Designing a nanobody against the cell division protein SepF

A tryptophan, the largest of the amino acids, sits near the end of a helix in SepF from Synechococcales and offers its broad indole ring to an approaching binder. The same helix presents a glycine, serines and an aspartate, and a beta strand follows it. This surface is our target, and the binder is a nanobody.

Target sequence: MFASQYSPLEIVLLKPERIEEMEQAVQWLQRHSTVVVDMALLDDSNAQRFIDFLSGAVWSLDGSIQRVSDEVIVAAPMAIRLTSGSEAETEI

Starting nanobody: QLQLVESGGGLVQAGGSLRLSCTASGSISGGGWFRQGPGKEREFVAYIAIDTGVTYYADSVKGRFTISRDNAKNTLYLQMNSLKSEDTAVYYCAAKPSWESGNRVWGKGTRVTVSS

The two are predicted to dock like this:
């Protein structure tokens, strides 16, 4: 029996080459890890779809998601609060 | 202040179909459906992003349920096909006005009962 009473806090760094890798990102979130995604290898339309899919998954888990830069996002599970150091942050 | 009104629930035989509607009183960035079956915790069903139309589904409903939107009517739809007895639940619409606004807004729920 695996009891997930306590999981180590992990920050998983991903640099997807294909849109299909968004499912892997969701799997990490489901295991209570924070995911940082560098979308530099995706074209603009696939990057937006990746963001929207991850946002839906974050929604299902009551987590949070923020854009760090044009190409980098962070998604976190419910236990981890994302805080911006800038009040001018753009919404995702 | 944002309000969500669901409709479309009812009694249906296994293998049948229903379509749920959820109309929002204002602009939303994304929305979806959750459900709570008898004696169970509320669980996620489906999500749609308003701008791009990107969708996300719980594994238990993939291939059977389809979420969609009509932006002109501020309405989300959940088409439920090939219904099973385990789909019996109160279905709740939820939506978020923007990513910055914090909490999701919830509808009152609509009951779906699937009989064998």
């Amino acid at each position: 029996m695996f009891a997930s009473q306590y999981s180590p806090l992990e920050i998983v760094l991903l640099k997807p080459e294909r849109i299909e890798e968004m499912e892997q990102a969701v799997q990490w979130l489901q295991r209570h890890s924070t995911v940082v995604v560098d979308m530099a290898l995706l074209d603009d339309s696939n990057a937006q779809r990746f963001i929207d899919f991850l946002s839906g998954a974050v929604w299902s888990l009551d987590g949070s998601i923020q854009r760090v830069s044009d190409e980098v996002i962070v998604a976190a599970p419910m236990a981890i609060r994302l805080t911006s150091g800038s009040e001018a942050e753009t919404e995702i | 202040q944002l309000q969500l009104v669901e409709s479309g629930g009812g009694l249906v035989q296994a293998g049948g179909s229903l379509r749920l509607s959820c109309t929002a009183s204002g602009s939303i960035s994304g929305g979806g459906w959750f459900r709570q079956g008898p004696g169970k915790e509320r669980e996620f069903v489906a999500y749609i992003a308003i701008d791009t139309g990107v969708t996300y589904y719980a594994d238990s409903v993939k291939g059977r349920f389809t979420i969609s939107r009509d932006n002109a009517k501020n309405t989300l739809y959940l088409q439920m096909n090939s219904l099973k007895s385990e789909d019996t639940a109160v279905y709740y619409c939820a939506a978020k006005p923007s990513w910055e606004s914090g909490n999701r807004v919830w509808g009152k729920g609509t009951r779906v009962t699937v009989s064998s």

Residues are numbered sequentially along each chain, without an antibody numbering scheme. All structures and binding effects here are computed estimates that experiments would have to confirm.

At the start, that tryptophan, target W59, touches binder F34, Y47, A94, K96 and R104. Binder A49, T52 and V54 gather around target D52, while binder Y47 and Y56 lie over target G56. Binder F44 meets target S60, and binder W99 reaches target I65 on the strand. Each round mutates the parent, meaning the best nanobody so far, and is judged against it.

Round 1 changes R to P at position 104, and predicted binding is essentially unchanged. The arginine rests against target W59, hydrogen bonds to its backbone and forms a salt bridge with target D62. Proline keeps only the packing, while binder E100 picks up target R67. The arginine's polar contacts therefore seem dispensable, or at least replaceable. The parent stays.

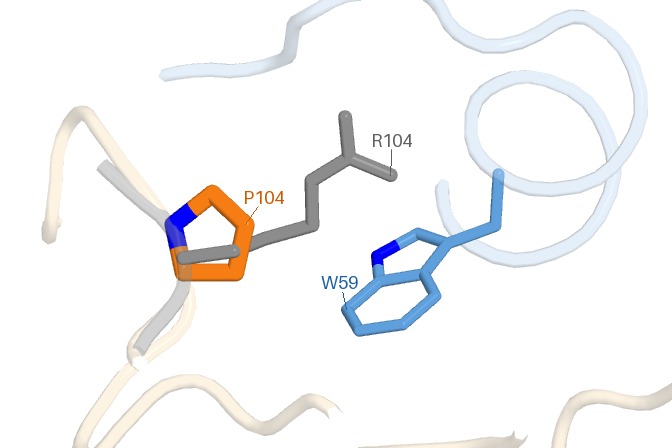
R to P at position 104 beside target W59, with the old side chain in gray laid onto the new pose, the new one in orange and the target in blue. Dashes in these pictures mark polar contacts in a single prediction; the description keeps to bonds found in a majority of the models.

Round 2, Y to G at position 47, gives a large predicted loss. The tyrosine covers target G56 and W59, and without it the nanobody has no reliable placement. A glycine in a helix leaves a shallow hollow that a flat ring can fill, so the mutation probably removes a close fit over target G56.

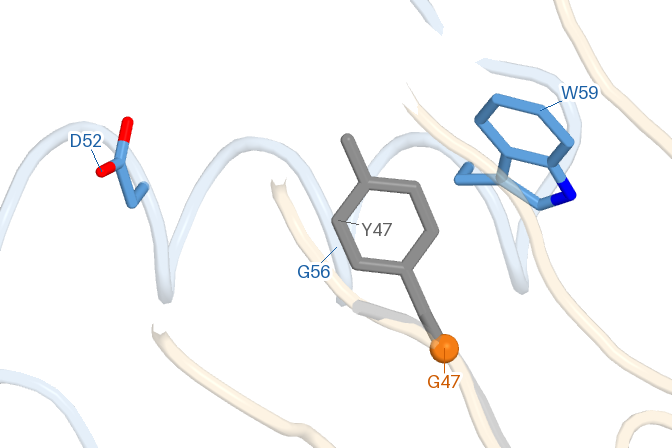
Y to G at position 47, overlaid on the parent's pose, with target D52, G56 and W59.

Round 3 combines T to H at position 52, Y to M at position 56 and K to M at position 96. The variant ranks about level with the parent and is not kept. In a shifted pose, histidine trades the threonine's hydrogen bond to target D52 for packing against target Q48 and R49. Binder M56 still covers target F53, G56 and A57, and binder M96 still touches target W59. Gains and losses may be cancelling.

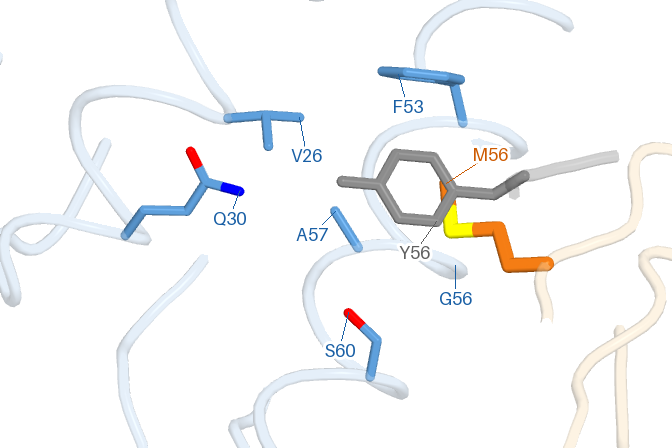
Y to M at position 56, with target V26, F53, G56 and A57.

Round 4 brings A to R at position 49, T to K at position 55 and S to Y at position 98, and predicted binding is sharply reduced. Of the original residues, only the alanine sits firmly on the target, against D52. An arginine might seem a natural partner for that aspartate, but it may lack room. With no dependable model of the complex, we cannot assign the blame.

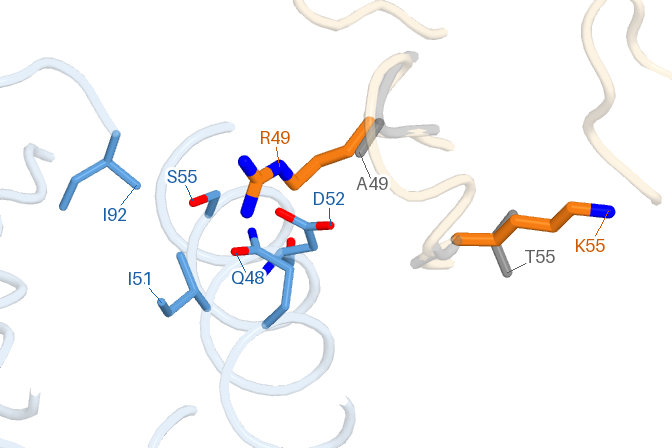
A to R at position 49 and T to K at position 55, overlaid on the parent's pose, with target Q48, I51, D52 and S55.

In round 5, Y to A at position 56 leaves predicted binding about the same. Alanine retains target G56 but gives up target V26, F53 and A57, while binder K96 gains a hydrogen bond to the backbone of target I65. The parent keeps its tyrosine, but compare round 2: two tyrosines can both look well packed and differ greatly in how much they matter.

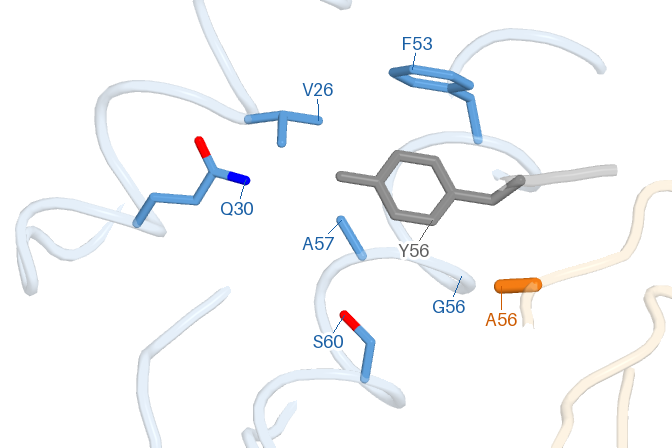
Y to A at position 56, with target V26, F53, G56 and A57.

Round 6 makes G to L at position 30, Y to L at position 47 and R to F at position 104, and the variant ranks far lower. All the original residues border target W59, the glycine only marginally, and the new complex cannot be placed with confidence. Losing the ring of binder Y47 is a plausible cause, though it is not isolated here.

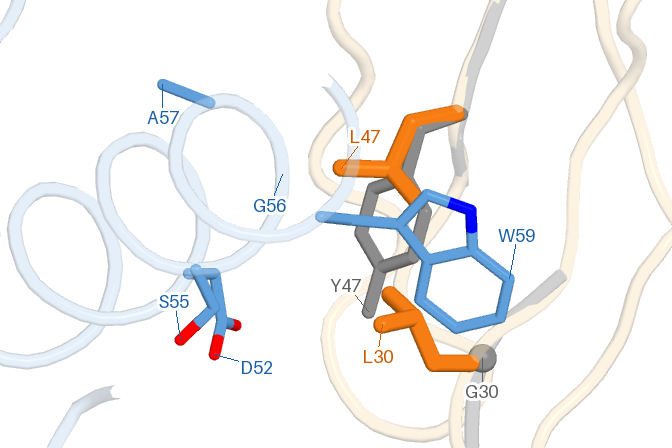
Y to L at position 47 and G to L at position 30, overlaid on the parent's pose, with target S55, G56 and W59.

Round 7, Y to K at position 47, is expected to reduce affinity greatly. Again no trustworthy pose emerges. Lysine is long, but it is also flexible and charged, so it presumably cannot reproduce the flat face that tyrosine lays on target G56 and W59.

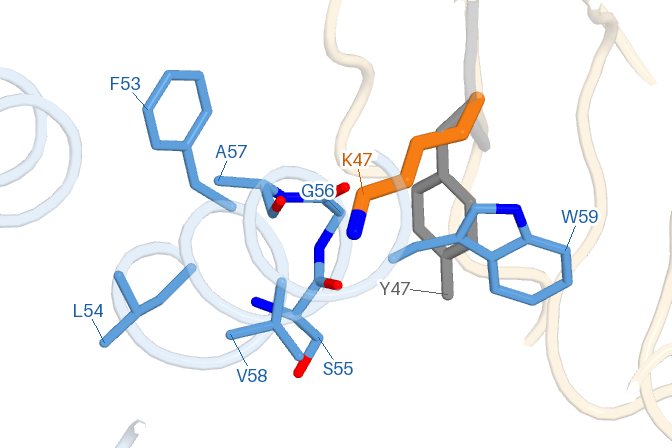
Y to K at position 47, overlaid on the parent's pose, with target S55, G56 and W59.

Round 8 changes R to W at position 104, for a predicted loss. The arginine's contacts with target W59 and D62 give way to an uncertain binding arrangement. Since proline is tolerated here, the missing charge is an unlikely explanation, and a bulky, rigid ring may simply fit poorly. The starting design remains the parent.

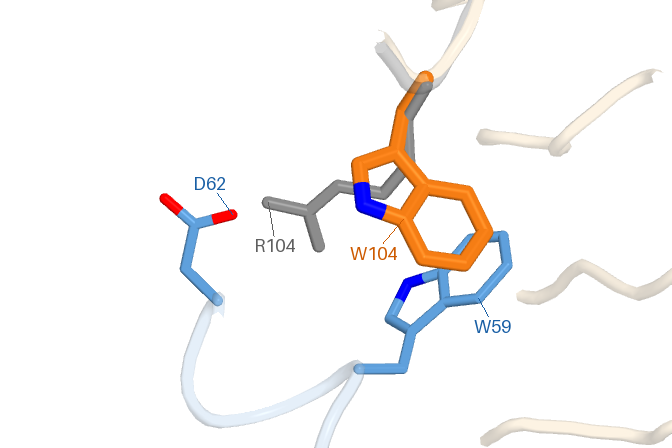
R to W at position 104, overlaid on the parent's pose, with target W59 and D62.

Round 9 changes D to Y at position 51, for a predicted gain. The aspartate has no lasting contact, whereas tyrosine reaches target Q48. Next door, the backbone of binder T52 gains a hydrogen bond to target D52, and farther off binder R42 pairs with target D62. The ring probably extends the interface, and removing a negative charge near target D52 may also help. This variant becomes the parent.

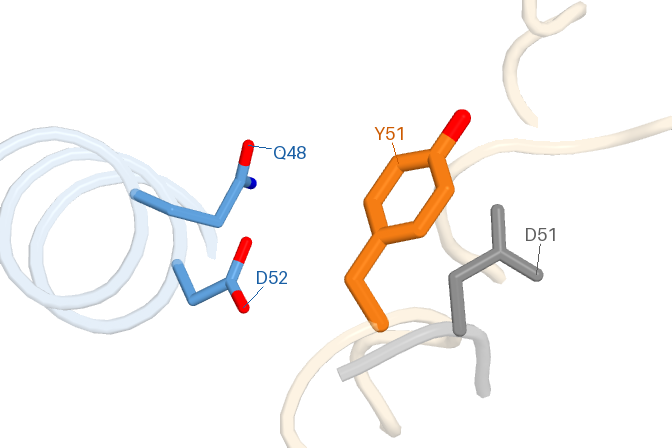
D to Y at position 51, with target Q48 and D52.

With S to D at position 98 in round 10, predicted binding is effectively unchanged. Neither side chain holds a steady contact with the target, and the small rearrangements elsewhere appear to balance. The mutation is not carried forward.

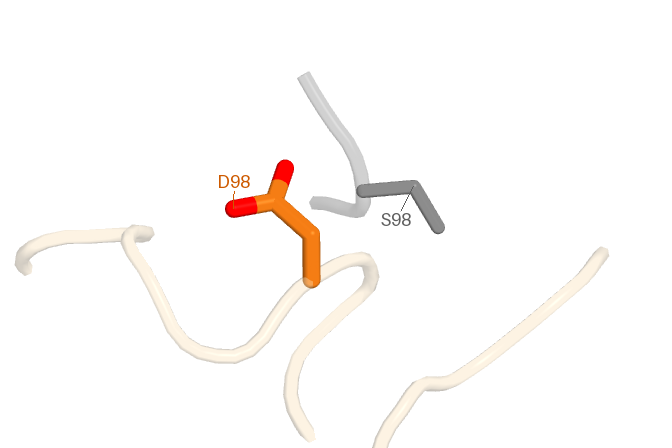
S to D at position 98, with no target residue near enough to draw.

Round 11 joins Y to L at position 51, T to N at position 52 and V to A at position 54, and the result ranks lower. Leucine loses the tyrosine's contact with target Q48, and alanine loses the valine's contact with target D52. Asparagine still hydrogen bonds to that aspartate, but the bond from the binder backbone disappears. Together the mutations seem to loosen this loop's hold on the helix.

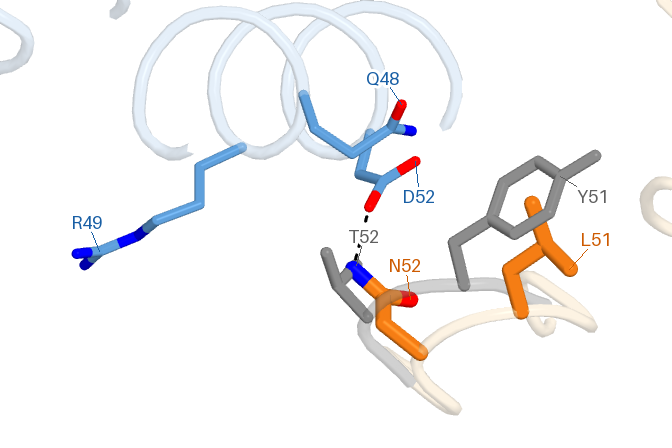
T to N at position 52 and Y to L at position 51, with target Q48, R49 and D52.

Round 12 introduces G to A at position 32, Y to K at position 47 and R to K at position 104. A large predicted loss follows. These positions all adjoin target W59 in the parent, and the variant finds no convincing pose. Round 7 suggests that lysine at position 47 would be enough to cause this, so we learn little about the other mutations.

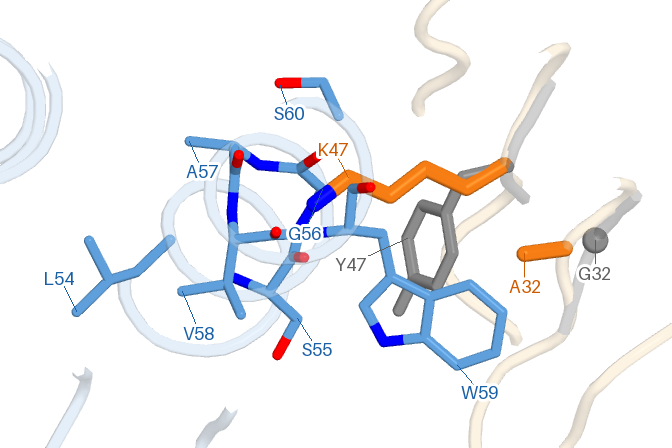
Y to K at position 47 and G to A at position 32, overlaid on the parent's pose, with target S55, G56 and W59.

Round 13, A to R at position 94, is expected to enhance affinity. Arginine keeps the contact with target W59 and adds a salt bridge to target D62, as suits a hydrocarbon stem with a positive tip. The pose also shifts, pairing binder R104 with target E91 and separating binder R42 from target D62, so the benefit may not be purely local. The new parent carries Y51 and R94.

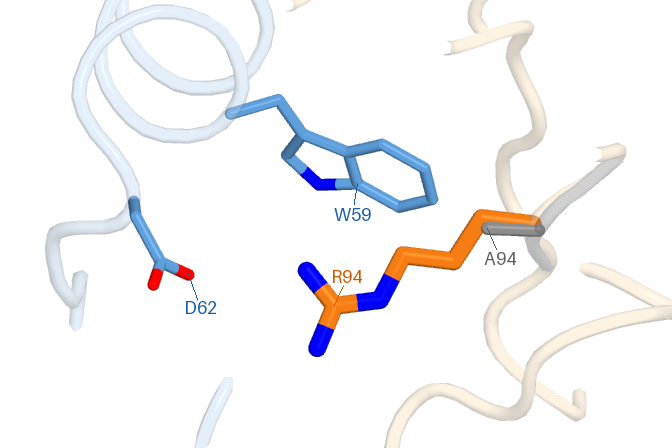
A to R at position 94, with the old binder laid onto the new pose beside target W59 and D62.

Round 14 makes A to V at position 49, Y to F at position 56 and A to V at position 95. Predicted binding is greatly reduced, and no reliable structure is available to explain why. Position 56 tolerated alanine earlier, which points suspicion toward the valines. Binder A49 lies against target D52 and binder A95 grazes target W59, and branching at either might cause crowding.

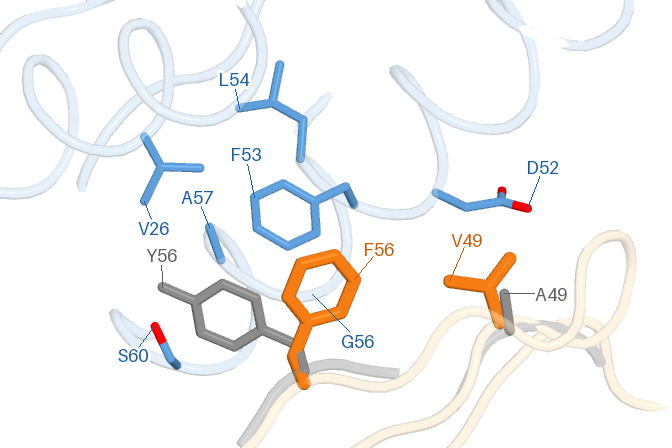
Y to F at position 56 and A to V at position 49, overlaid on the parent's pose, with target D52, F53, G56 and S60.

Round 15 makes G to V at position 30, R to A at position 94 and K to A at position 96. Predicted binding is greatly improved. Valine packs against target W59, which the glycine only brushes. Binder A94 keeps that ring but gives up the salt bridge to target D62, and binder A96 drops the lysine's marginal contacts. Meanwhile binder Y47 gains hydrogen bonds to target S55 and the backbone of target D52.

Replacing long, charged side chains with compact nonpolar ones may let the helix settle more closely, although no single mutation can take the credit. Notice that a substitution favored earlier can be undone within a higher-ranking combination. The parent now carries V30, Y51 and A96, with alanine restored at position 94.

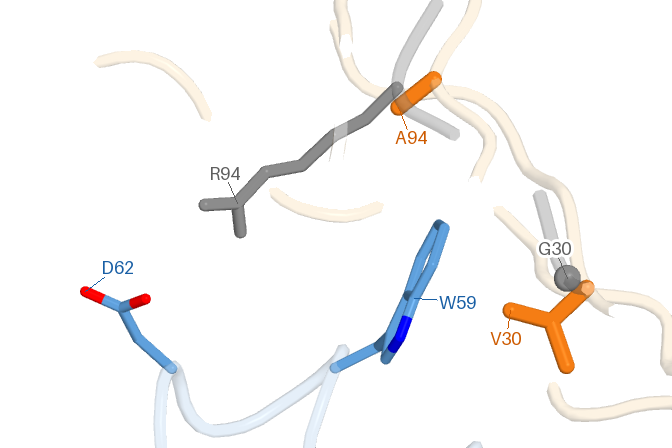
R to A at position 94 and G to V at position 30, with target W59 and D62.

In round 16, G to M at position 32 ranks lower than the parent. Methionine makes real contact with target W59, where glycine hardly does, but binder F34 and F44 both lose that ring, and binder Y47 stops packing against target D52. The added side chain seems to displace better contacts than it supplies.

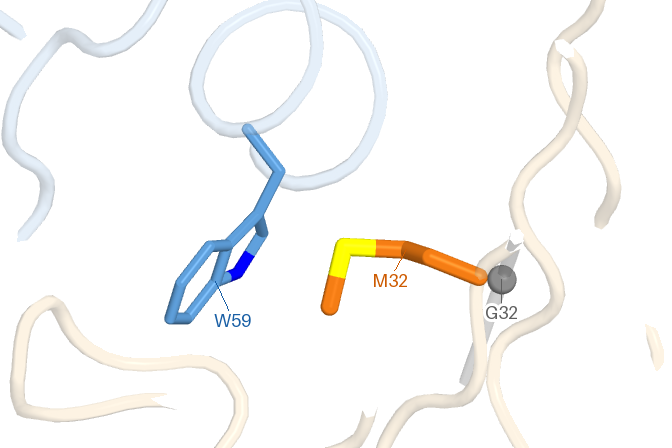
G to M at position 32, with target W59.

Round 17 combines Y to N at position 47, Y to A at position 56 and R to K at position 104, giving a large predicted loss. The pose shifts, and asparagine hydrogen bonds to target G56 and S60 instead of D52 and S55, losing target W59 altogether. Binder A56 retains only target F53. Lysine adds a salt bridge to target D62, but the new polar contacts apparently cannot repay the lost aromatic packing.

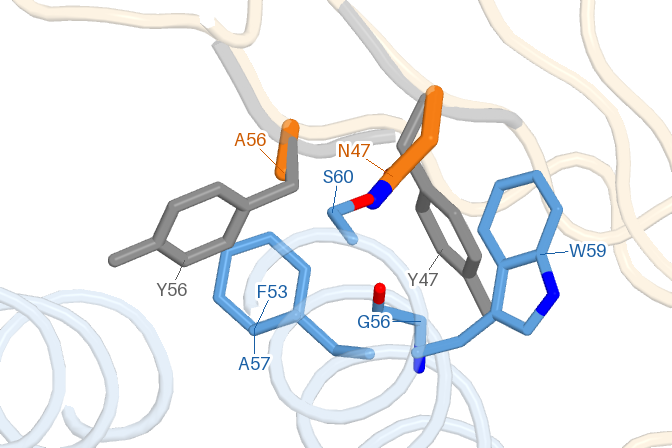
Y to N at position 47 and Y to A at position 56, with the old binder laid onto the new pose beside target F53, G56, W59 and S60.

Round 18 brings T to V at position 52, A to V at position 94 and S to N at position 101, and the variant ranks far lower. Binder V52 resembles threonine in shape but has no hydroxyl to bond with target D52. Binder V94 still touches target W59. Binder N101 preserves the backbone pairing with target I65 but loses the serine's other hydrogen bonds to target I65 and Q66. The small hydroxyl side chains probably matter, though their effects are not separated.

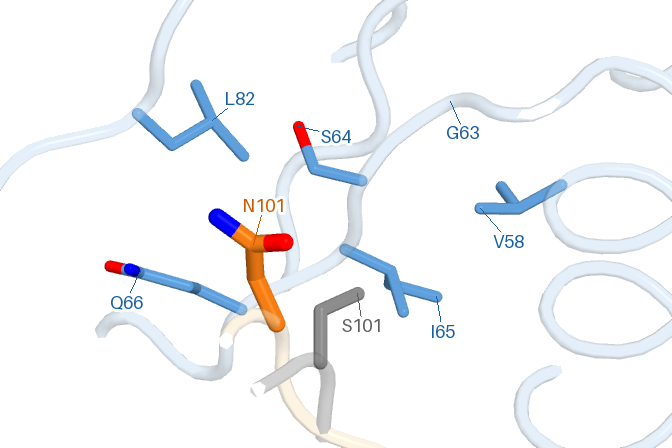
S to N at position 101, with target S64, I65 and Q66.

Round 19, Y to N at position 47 alone, is expected to reduce affinity sharply. Asparagine touches target G56 and W59 and bonds to the glycine's backbone, but the tyrosine's hydrogen bonds to target D52 and S55 are gone. Binder W99 also leaves target I65 and Q66 for new contacts on the helix. Binder Y47 thus appears to help organize the wider interface, and the parent stays.

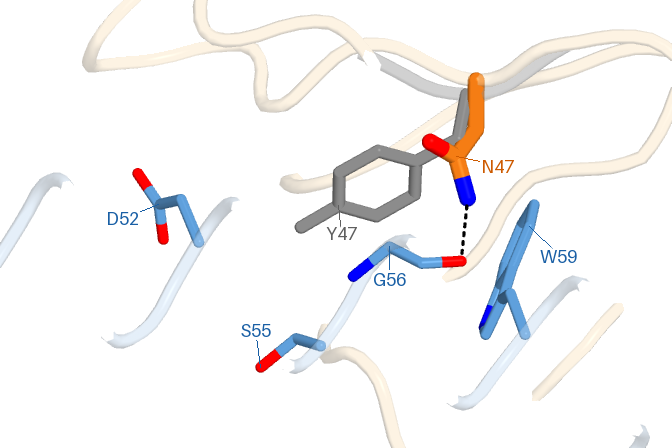
Y to N at position 47, with target D52, S55, G56 and W59.

The best design overall comes from round 15 and ranks far higher than the start, with a confidently modelled interface. It carries G to V at position 30, D to Y at position 51 and K to A at position 96.

Final nanobody: QLQLVESGGGLVQAGGSLRLSCTASGSISVGGWFRQGPGKEREFVAYIAIYTGVTYYADSVKGRFTISRDNAKNTLYLQMNSLKSEDTAVYYCAAAPSWESGNRVWGKGTRVTVSS

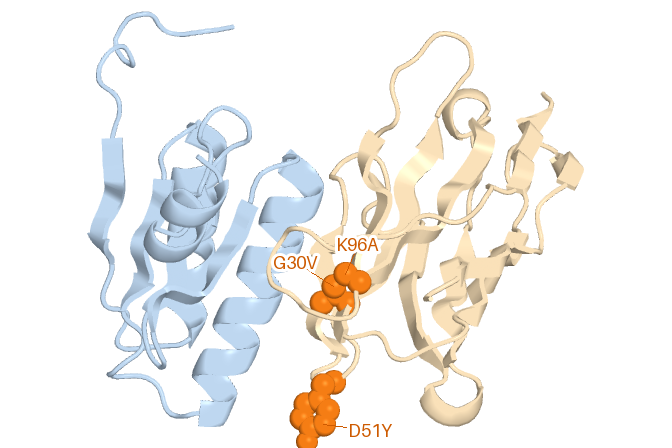
The whole final complex, with the target in pale blue, the binder in pale orange and the side chains that differ from the start as orange spheres.

For this surface of SepF, the predictions most clearly favor tyrosine at binder position 47, lying over target G56 and W59 and hydrogen bonding to target D52 and S55. They also favor a largely nonpolar surround for target W59, built from binder V30, F34, F44 and A94, with small residues at positions 32 and 96. Around target D52, the preferred binder set is a small A49, a hydrogen-bonding T52 and a nonpolar V54. Tyrosine at position 51 brings a predicted gain, although its contact with target Q48 is not a firm part of the final interface. Along the target strand from S64 to R67, binder W99 and E100 provide packing, and E100 and S101 provide hydrogen bonds.

Binder positions 56 and 98 look more forgiving where tested alone, and position 104 accepts proline. The predictions argue against replacing binder Y47 with small, polar or flexible residues, and against methionine at position 32 or tryptophan at 104. Less certainly, because the evidence comes from combined mutations, they disfavor enlarging binder A49 or removing the hydroxyls of binder T52 and S101.